Antibody changes against UPF0235 protein KDK74_05485

The target is UPF0235 protein KDK74_05485 from Opitutaceae, possibly a single domain of it.

Target sequence: MNSCLITIKAVPNAARSEIIGWMGDVLKVRLKAPPVDGKANAELCRFLAATLGLPKSAVTLATGGSSREKRVRIEDLTLDEVHRQITRP

Starting antibody Fv, numbered sequentially along each chain: VH: EVQLQQSGAELVRPGALVKLSCKASGFSSTDYQIHWVKQRPEQGLELIGWIVMEYEYPIYDPKFQDKASITADTSSNTAYLQLSSLTSEDTAVYYCARRTTKAIDYWGQGTTLTVSS VL: DIKMTQSPSSMSASLGESVTITCKASRDLSSYLSWYQQKPWKSPKTLIYYANKLHDGVPSRFSGSGSGQDYSLTISSLESDDTATYYCLQTSGIPWTFGSGTKLELK

The predicted pose of the binder on its target:
Amino acid sequence: MNSCLITIKAVPNAARSEIIGWMGDVLKVRLKAPPVDGKANAELCRFLAATLGLPKSAVTLATGGSSREKRVRIEDLTLDEVHRQITRP
Amino acid sequence: EVQLQQSGAELVRPGALVKLSCKASGFSSTDYQIHWVKQRPEQGLELIGWIVMEYEYPIYDPKFQDKASITADTSSNTAYLQLSSLTSEDTAVYYCARRTTKAIDYWGQGTTLTVSS
Amino acid sequence: DIKMTQSPSSMSASLGESVTITCKASRDLSSYLSWYQQKPWKSPKTLIYYANKLHDGVPSRFSGSGSGQDYSLTISSLESDDTATYYCLQTSGIPWTFGSGTKLELK
Repeated sequence: MNSCLITIKAVPNAARSEIIGWMGDVLKVRLKAPPVDGKANAELCRFLAATLGLPKSAVTLATGGSSREKRVRIEDLTLDEVHRQITRP
Repeated sequence: EVQLQQSGAELVRPGALVKLSCKASGFSSTDYQIHWVKQRPEQGLELIGWIVMEYEYPIYDPKFQDKASITADTSSNTAYLQLSSLTSEDTAVYYCARRTTKAIDYWGQGTTLTVSS
Repeated sequence: DIKMTQSPSSMSASLGESVTITCKASRDLSSYLSWYQQKPWKSPKTLIYYANKLHDGVPSRFSGSGSGQDYSLTISSLESDDTATYYCLQTSGIPWTFGSGTKLELK
């Protein structure tokens, strides 16, 4: 099974969680969660897993816990497959 | 037990709008997707799109992006498929189906839509 | 779009025999392929997911195999109740596409 790392630009405190789009290989995501106590990080992983149709454990934060720019590990998909699975606005 | 109960058959005129429903019961989680699938007579199955129930976030097949609107009411575990500008090509059976992993695990009974002038 | 070529389009077989239905994809699916059974006048039923994983409650005489672009469903020890149309579905990329179906009829 393949996995990948993707770079996320997170925008917390949004009205709803949603994909904004790709900026090159960086995925910009709005998150309905405050940027405190790991809440935005948990929401990011939960939202991406749900969007990709993966188990919640398949999407984990790799780096950038306190940063708006984060690296997320996604199990069972290559980077190309993630691009193909995510609908662009 | 898990059930997907779809709304009843519809007979509508061309140009009309229809909203079909799919109510999930028999489980308490919202971490699933509801997929909408079209099947015309003598034709195969076509994915329309799905909705991530927890987030009420729809994803569409590009072919249906201007035809279909997928919504949900997470509090009632109900997903909806709205079809607009109906033509005879929209006459089909429409299925909802649940996905909780990389597999669809339950299908609704289907809703027959007939578009007749 | 990923094109799914399912074959054969129809077949007849005898009780107790084994049959194999194939789906060929235009790209590597990385095993994101599933199989469905649809009996006349019924909704589809999930048989196999992730190329070779048996869905709960499905008899072990159904099996899936393949990788990359080539996948197969094998039904052994055919029963009259296996009369149905079988579909594959790729979930490797949007838009997700079904195979065209294989009608299986028991003699």

Every structure and binding outcome here comes from computation, with no experimental measurement behind it.

1. What happens with heavy Y55K, where the tyrosine lies against target S17, E43, F47 and A50 and hydrogen-bonds to E43 and the F47 backbone? The mutant is inferior to the starting design by the score. It cannot be placed reliably on the target, probably because a flexible, charged lysine is a poor substitute for a flat ring.

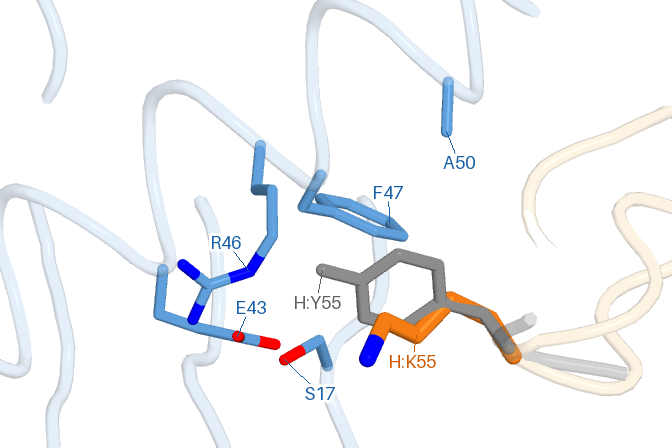
Heavy Y55K is overlaid on the earlier pose, with the old side chain gray, the new one orange, and target S17, E43, F47 and A50 blue. Only one of the repeated predictions is pictured each time, with dashes for its possible hydrogen bonds; only those that persist from model to model count as bonds in the text.

2. How does light G93E fare, given that the glycine only grazes target R84 and Q85? By the score it is inferior, so the starting design remains the current lead. No dependable complex emerges. Glutamate might be expected to pair with the arginine, and the contacts do not explain the loss.

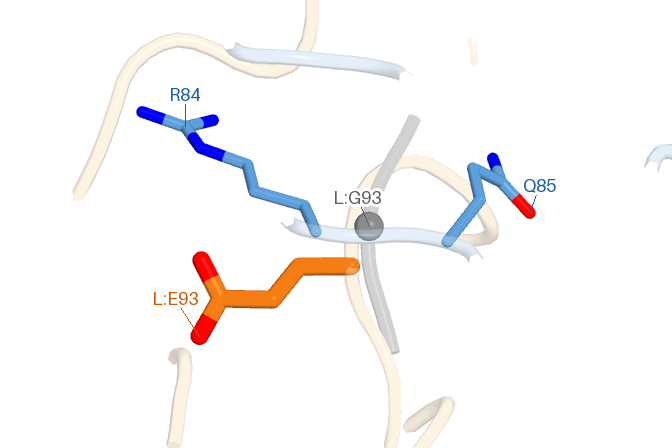
Light G93E is shown with target R84 and Q85.

3. What does heavy R99F do to a position that hydrogen-bonds to the backbone of target G53? It gives a mutant inferior by the score, with an uncertain placement. Phenylalanine cannot donate a hydrogen bond, which may leave this target loop without a polar partner.

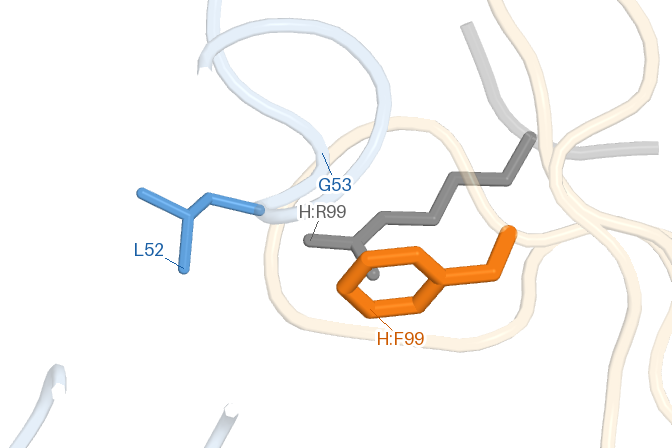
Heavy R99F is shown with target L52 and G53.

4. What comes of heavy Y57W, which enlarges a ring resting on target E18, I19 and F47? The result is inferior by the score. The model settles on no clear arrangement, and the bulkier indole may fit poorly where this target strand meets the helix.

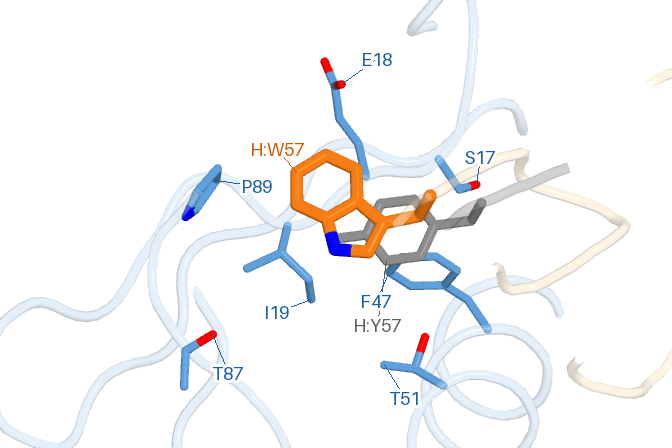
Heavy Y57W appears beside target E18, I19, F47 and T51.

5. How does light S30N + G93E compare, when the serine hydrogen-bonds to target E81 and the glycine skims R84 and Q85? The pair is inferior by the score and yields no trustworthy structure. Asparagine may disturb the serine's bond, but G93E already loses alone, so S30N cannot be singled out.

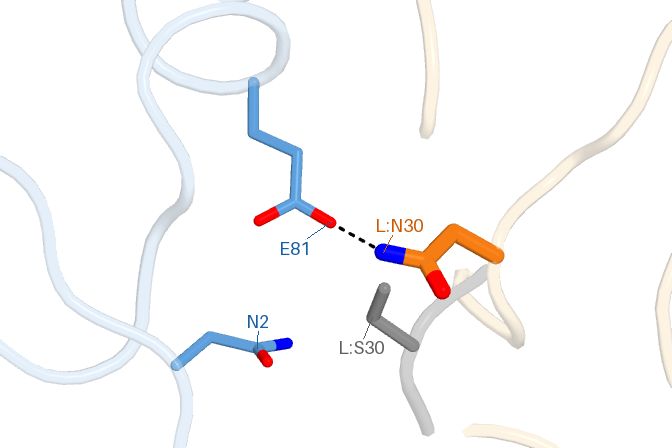
Light S30N is shown with target N2 and E81.

6. What about light S30E, which replaces that same hydrogen-bond partner of target E81? The score marks it as inferior. Its position on the target is unresolved, though repulsion between neighboring glutamates is a plausible cause.

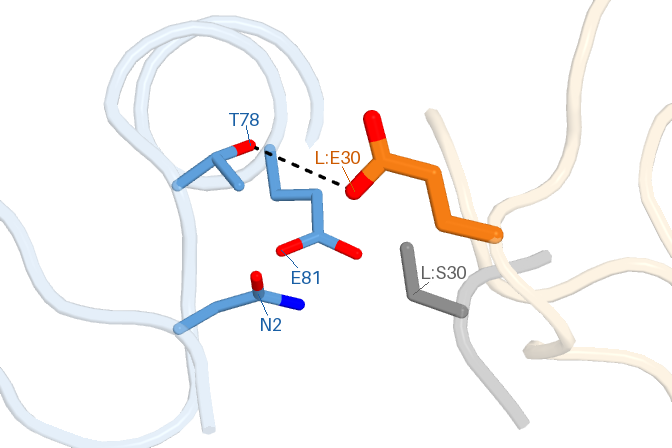
Light S30E appears with target N2, T78 and E81.

7. What follows from heavy Y55F + light G93E, which removes the hydroxyl from the tyrosine bonded to target E43 and the F47 backbone and replaces the glycine near R84 and Q85? This mutant is far superior by the score, and both changes pass into the current lead. Heavy F55 nestles against target E43, R46, F47 and A50, while light E93 leans on R84 and forms a salt bridge with it. The light D28 backbone also bonds to target R84, and light Y32 loses its packing against L77. Since G93E alone is inferior, Y55F makes the difference in this pairing, though it is never tried alone. A ring free of hydrogen-bond constraints may settle on the helix in a way that lets the salt bridge form.

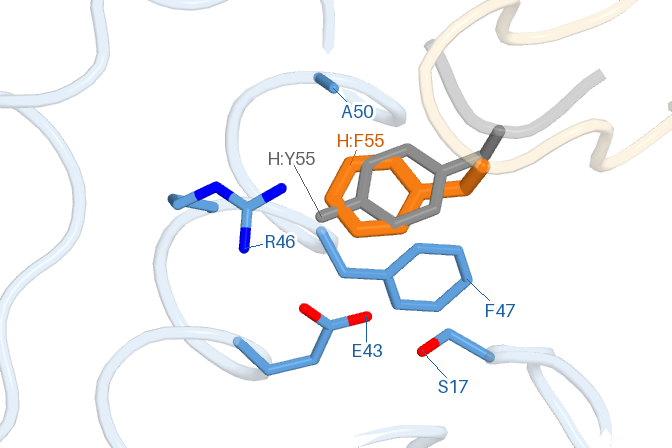
Heavy Y55F is shown among target S17, E43, R46, F47 and A50.

8. How does heavy D31Y + light Y32K do, where the aspartate forms a salt bridge with target K56 and the tyrosine only brushes D76, L77 and Q85? It is superior by the score and becomes the current lead. Heavy Y31 covers target R46, A49, A50 and K56 and hydrogen-bonds to the backbone of A49, A50 and L54. Light K32 forms a salt bridge with target E81. Heavy V52 and Y57 gain packing against target T51, while light D28 and S92 lose their bonds to R84. The tyrosine seems suited to the exposed backbone at the helix end and the lysine to its acidic neighbor, but their contributions are not separated.

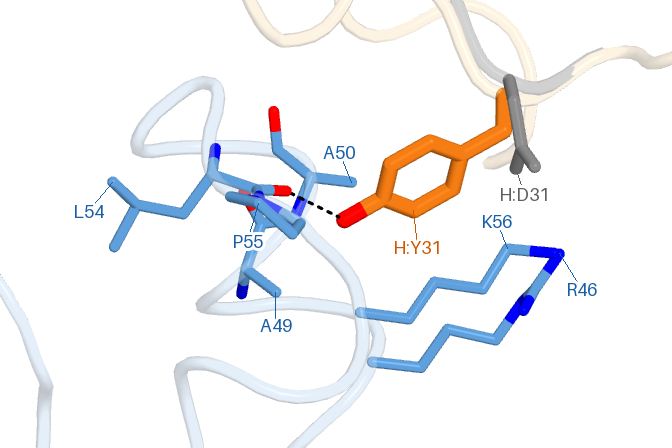
Heavy D31Y appears with target R46, A49, A50, L54 and K56.

9. What if heavy Y31D + F55Y restores the starting residues at two positions that lie along the target helix around R46 and A50? The mutant is far inferior by the score. Heavy D31 regains the salt bridge with target K56, and heavy Y55 its bonds to E43 and F47. However, heavy V52 and Y57 lose their packing against target T51, and Y57 also against I19. The restored polar contacts apparently do not repay the lost packing and backbone bonds.

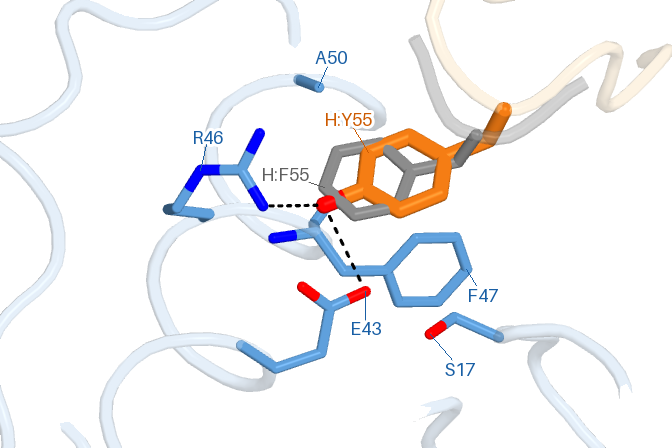
Heavy F55Y is shown with target S17, E43, R46, F47 and A50.

10. Where does heavy F55H + Y57F stand, with the first ring lying on target E43, R46, F47 and A50 and the second on E18, I19, F47 and T51? By the score it is far inferior to the current lead, and no reliable complex is predicted. The smaller, more polar histidine may suit the surface around target F47 and A50 poorly, although either change could contribute.

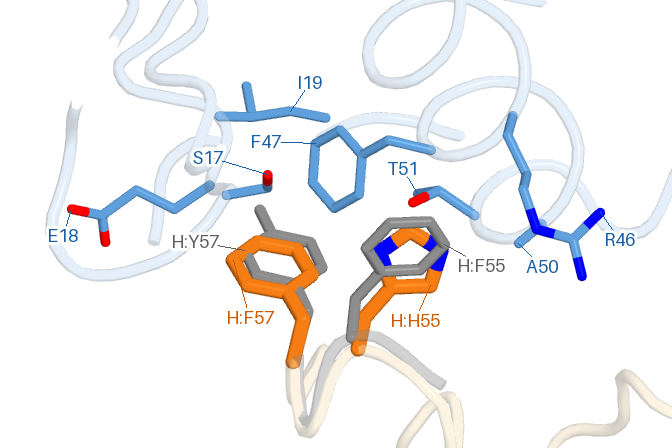
Heavy F55H + Y57F is overlaid on the earlier pose beside target E18, I19, R46, F47 and A50.

11. What is the effect of heavy Y31D + light H55M, which replaces the tyrosine bonded to the backbone of target A49, A50 and L54 and a histidine with no lasting target contact? The combination is inferior by the score. Heavy D31 offers only a salt bridge with target K56, and light M55 stays out of the interface, so losing the tyrosine is the likelier cause.

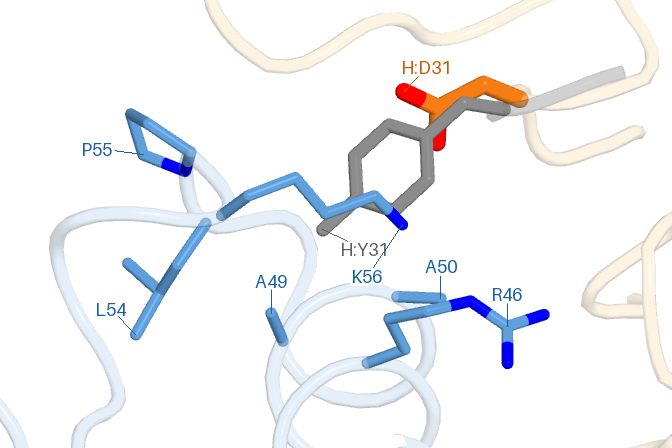
Heavy Y31D is shown with target R46, A49, A50, L54 and K56.

12. How does light R27W perform, given that the arginine has no consistent target partner in the current lead? It is about level by the score and is not kept. The tryptophan rests against target R84, but this apparently peripheral contact brings no clear gain.

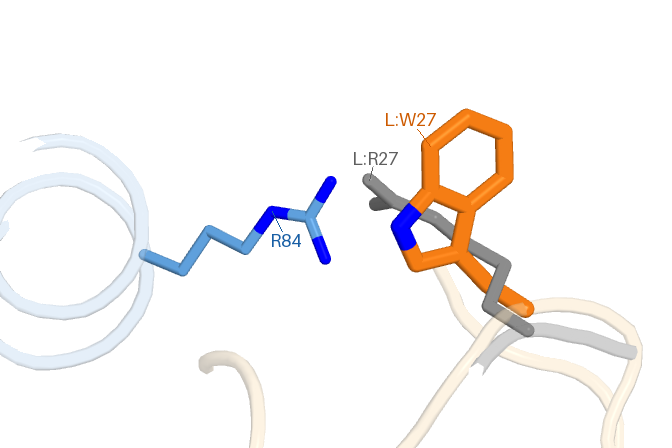
Light R27W appears beside target R84.

13. What results from heavy E56R + T101P, where the glutamate just reaches target R16 and the threonine sits against L54 and P55? The score puts this mutant as far inferior. Heavy P101 keeps the threonine's packing, but heavy R56 brings a positive charge close to target K32. Heavy Y31 loses its contact with target R46 and its bond to A49, and heavy F55 slips off E43. Charge repulsion may unsettle this part of the interface, though an effect of proline on its loop cannot be excluded.

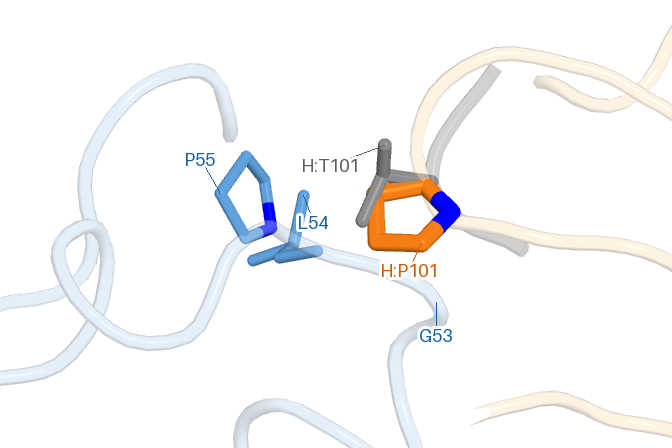
Heavy T101P is shown with target G53, L54 and P55.

14. How does heavy F55W + light S92Q turn out, when the phenylalanine fits against target E43, R46, F47 and A50 and the serine hardly meets R84 and Q85? It is far inferior by the score, with no convincing placement. Tryptophan may be too large for this spot on the helix, but the glutamine's share is unknown.

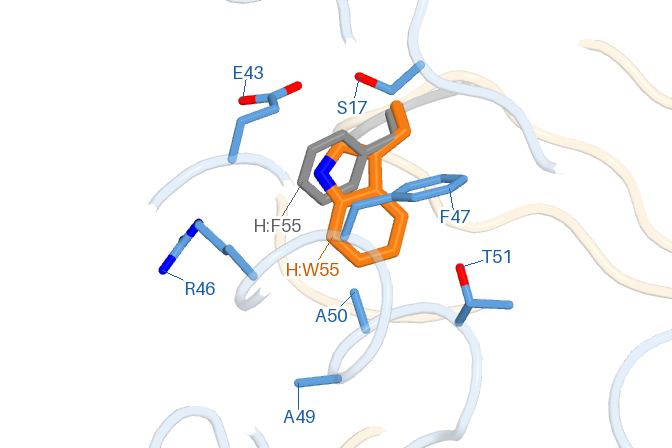
Heavy F55W is overlaid on the earlier pose with target E43, R46, F47 and A50.

15. What does light T91S bring, by trimming a methyl group from a residue in faint contact with target Q85? The mutant is superior by the score and takes over as the current lead. The serine meets target Q85 just as faintly, and heavy Y57 loses its packing against T51. The contacts do not explain the gain.

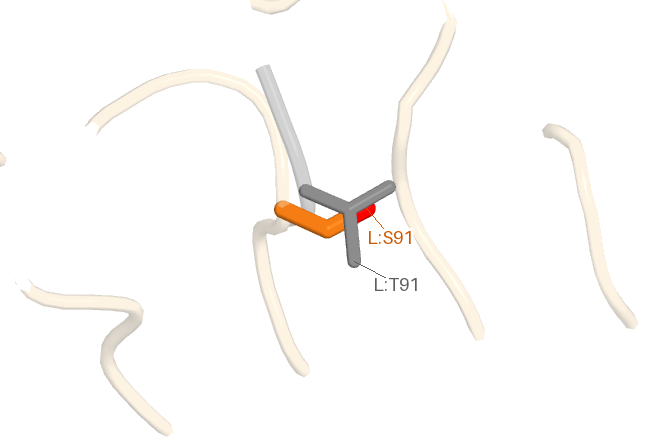
Light T91S is shown with no target residue near enough to draw.

16. What happens under heavy Y31D + T101P, with the tyrosine bonded to the backbone of target A49, A50 and L54 and the threonine resting on L54 and P55? This pair is inferior by the score. Heavy D31 merely lies against target K56, heavy P101 keeps the threonine's partners, and heavy V52 parts from T51. The missing tyrosine contacts are the most evident explanation, although proline may contribute.

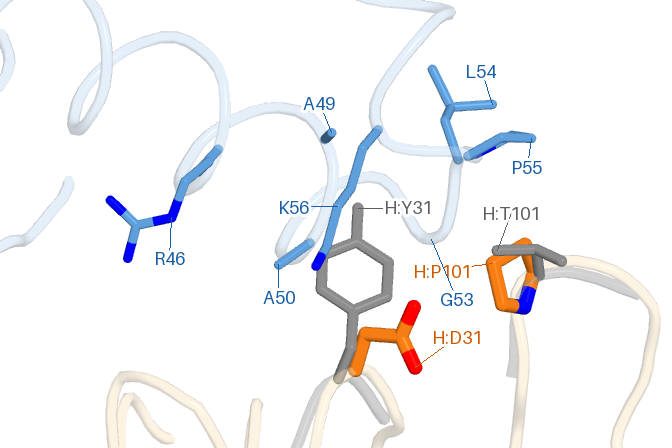
Heavy Y31D + T101P appears with target A49, A50, L54, P55 and K56.

17. How does heavy Y31D + light E93G compare, reverting both that tyrosine and the glutamate paired with target R84? By the score, it is inferior to the current lead. Heavy D31 scarcely reaches target K56, and light G93 only skims R84 and Q85. Heavy F55 leaves target E43, while heavy Y57 picks up T51 and light R27 picks up R84. That new packing seems too little to replace the backbone bonds and salt bridge.

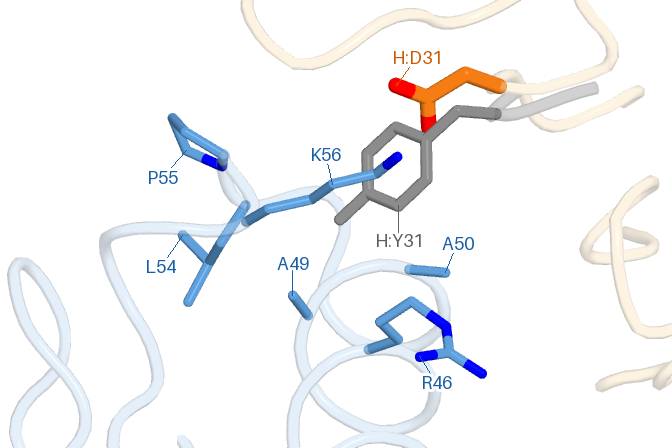
Heavy Y31D is drawn beside target A49, A50, L54 and K56.

18. What comes of heavy Y57F + light S92P, where the tyrosine lies on target E18, I19 and F47 and the serine grazes R84 and Q85? The mutant is inferior by the score. Heavy F57 keeps the same partners, the light P92 backbone bonds to target Q85, and light K32 bonds to the backbone of target D76. Meanwhile, heavy Y31 loses its bond to target A49, light S30 its bond to E81, and heavy F55 its packing against E43. A small shift across the interface may cost more than it gains, and neither change is isolated.

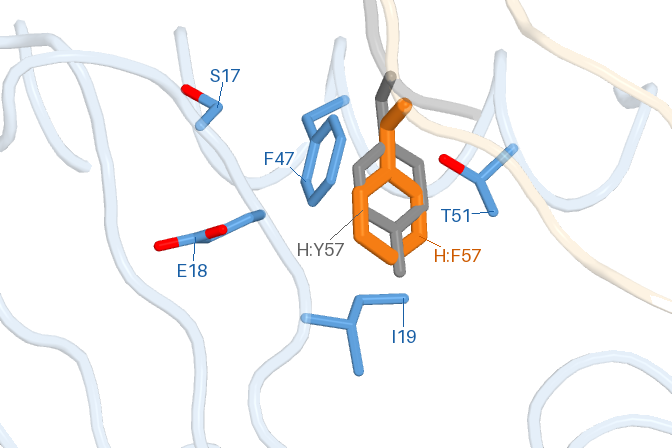
Heavy Y57F is shown with target E18, I19, F47 and T51.

The best design overall is mutant 15, which carries heavy D31Y + Y55F and light Y32K + T91S + G93E. It is far superior to the starting design by the score, and its interface is predicted with confidence.

Final sequence: VH: EVQLQQSGAELVRPGALVKLSCKASGFSSTYYQIHWVKQRPEQGLELIGWIVMEFEYPIYDPKFQDKASITADTSSNTAYLQLSSLTSEDTAVYYCARRTTKAIDYWGQGTTLTVSS VL: DIKMTQSPSSMSASLGESVTITCKASRDLSSKLSWYQQKPWKSPKTLIYYANKLHDGVPSRFSGSGSGQDYSLTISSLESDDTATYYCLQSSEIPWTFGSGTKLELK

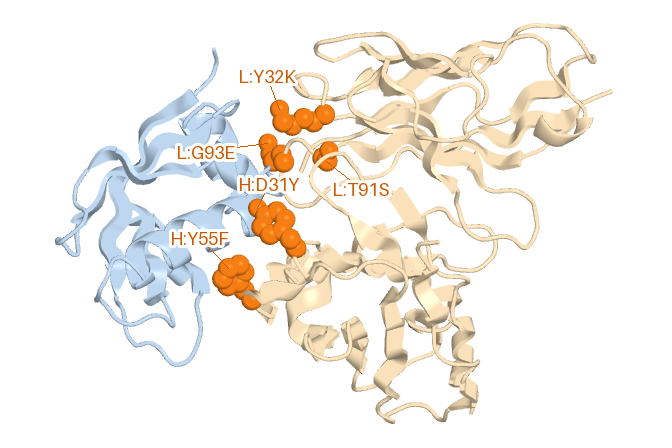
The final complex shows the target in pale blue and the binder in pale orange, with side chains that differ from the start as orange spheres.

What does this target want from a binder? On the heavy chain, the predictions favor aromatic rings along the target helix around F47 and A50. Tyrosine at 31 combines packing with backbone hydrogen bonds, phenylalanine at 55 lies on the helix face, and tyrosine at 57 reaches across to target E18 and I19. In support, heavy Q33 bonds to the backbone of target A50 and T51, heavy V52 rests against those residues, heavy E54 pairs with target R46, and heavy T101 meets target L54 and P55.

On the light chain, the predictions favor polar and complementary charged side chains: serine at 30 and lysine at 32 for target E81, and glutamate at 93 for target R84, the last only alongside heavy F55. Light I94 adds a backbone bond to target R84 and packing against Q85, and serine is preferred at light 91 for no visible reason.

The predictions disfavor lysine at heavy 55, tryptophan at heavy 57, phenylalanine in place of heavy R99, and an acid at light 30. On the weaker evidence of paired changes, they also argue against aspartate at heavy 31, arginine at heavy 56, and histidine, tryptophan or a return to tyrosine at heavy 55.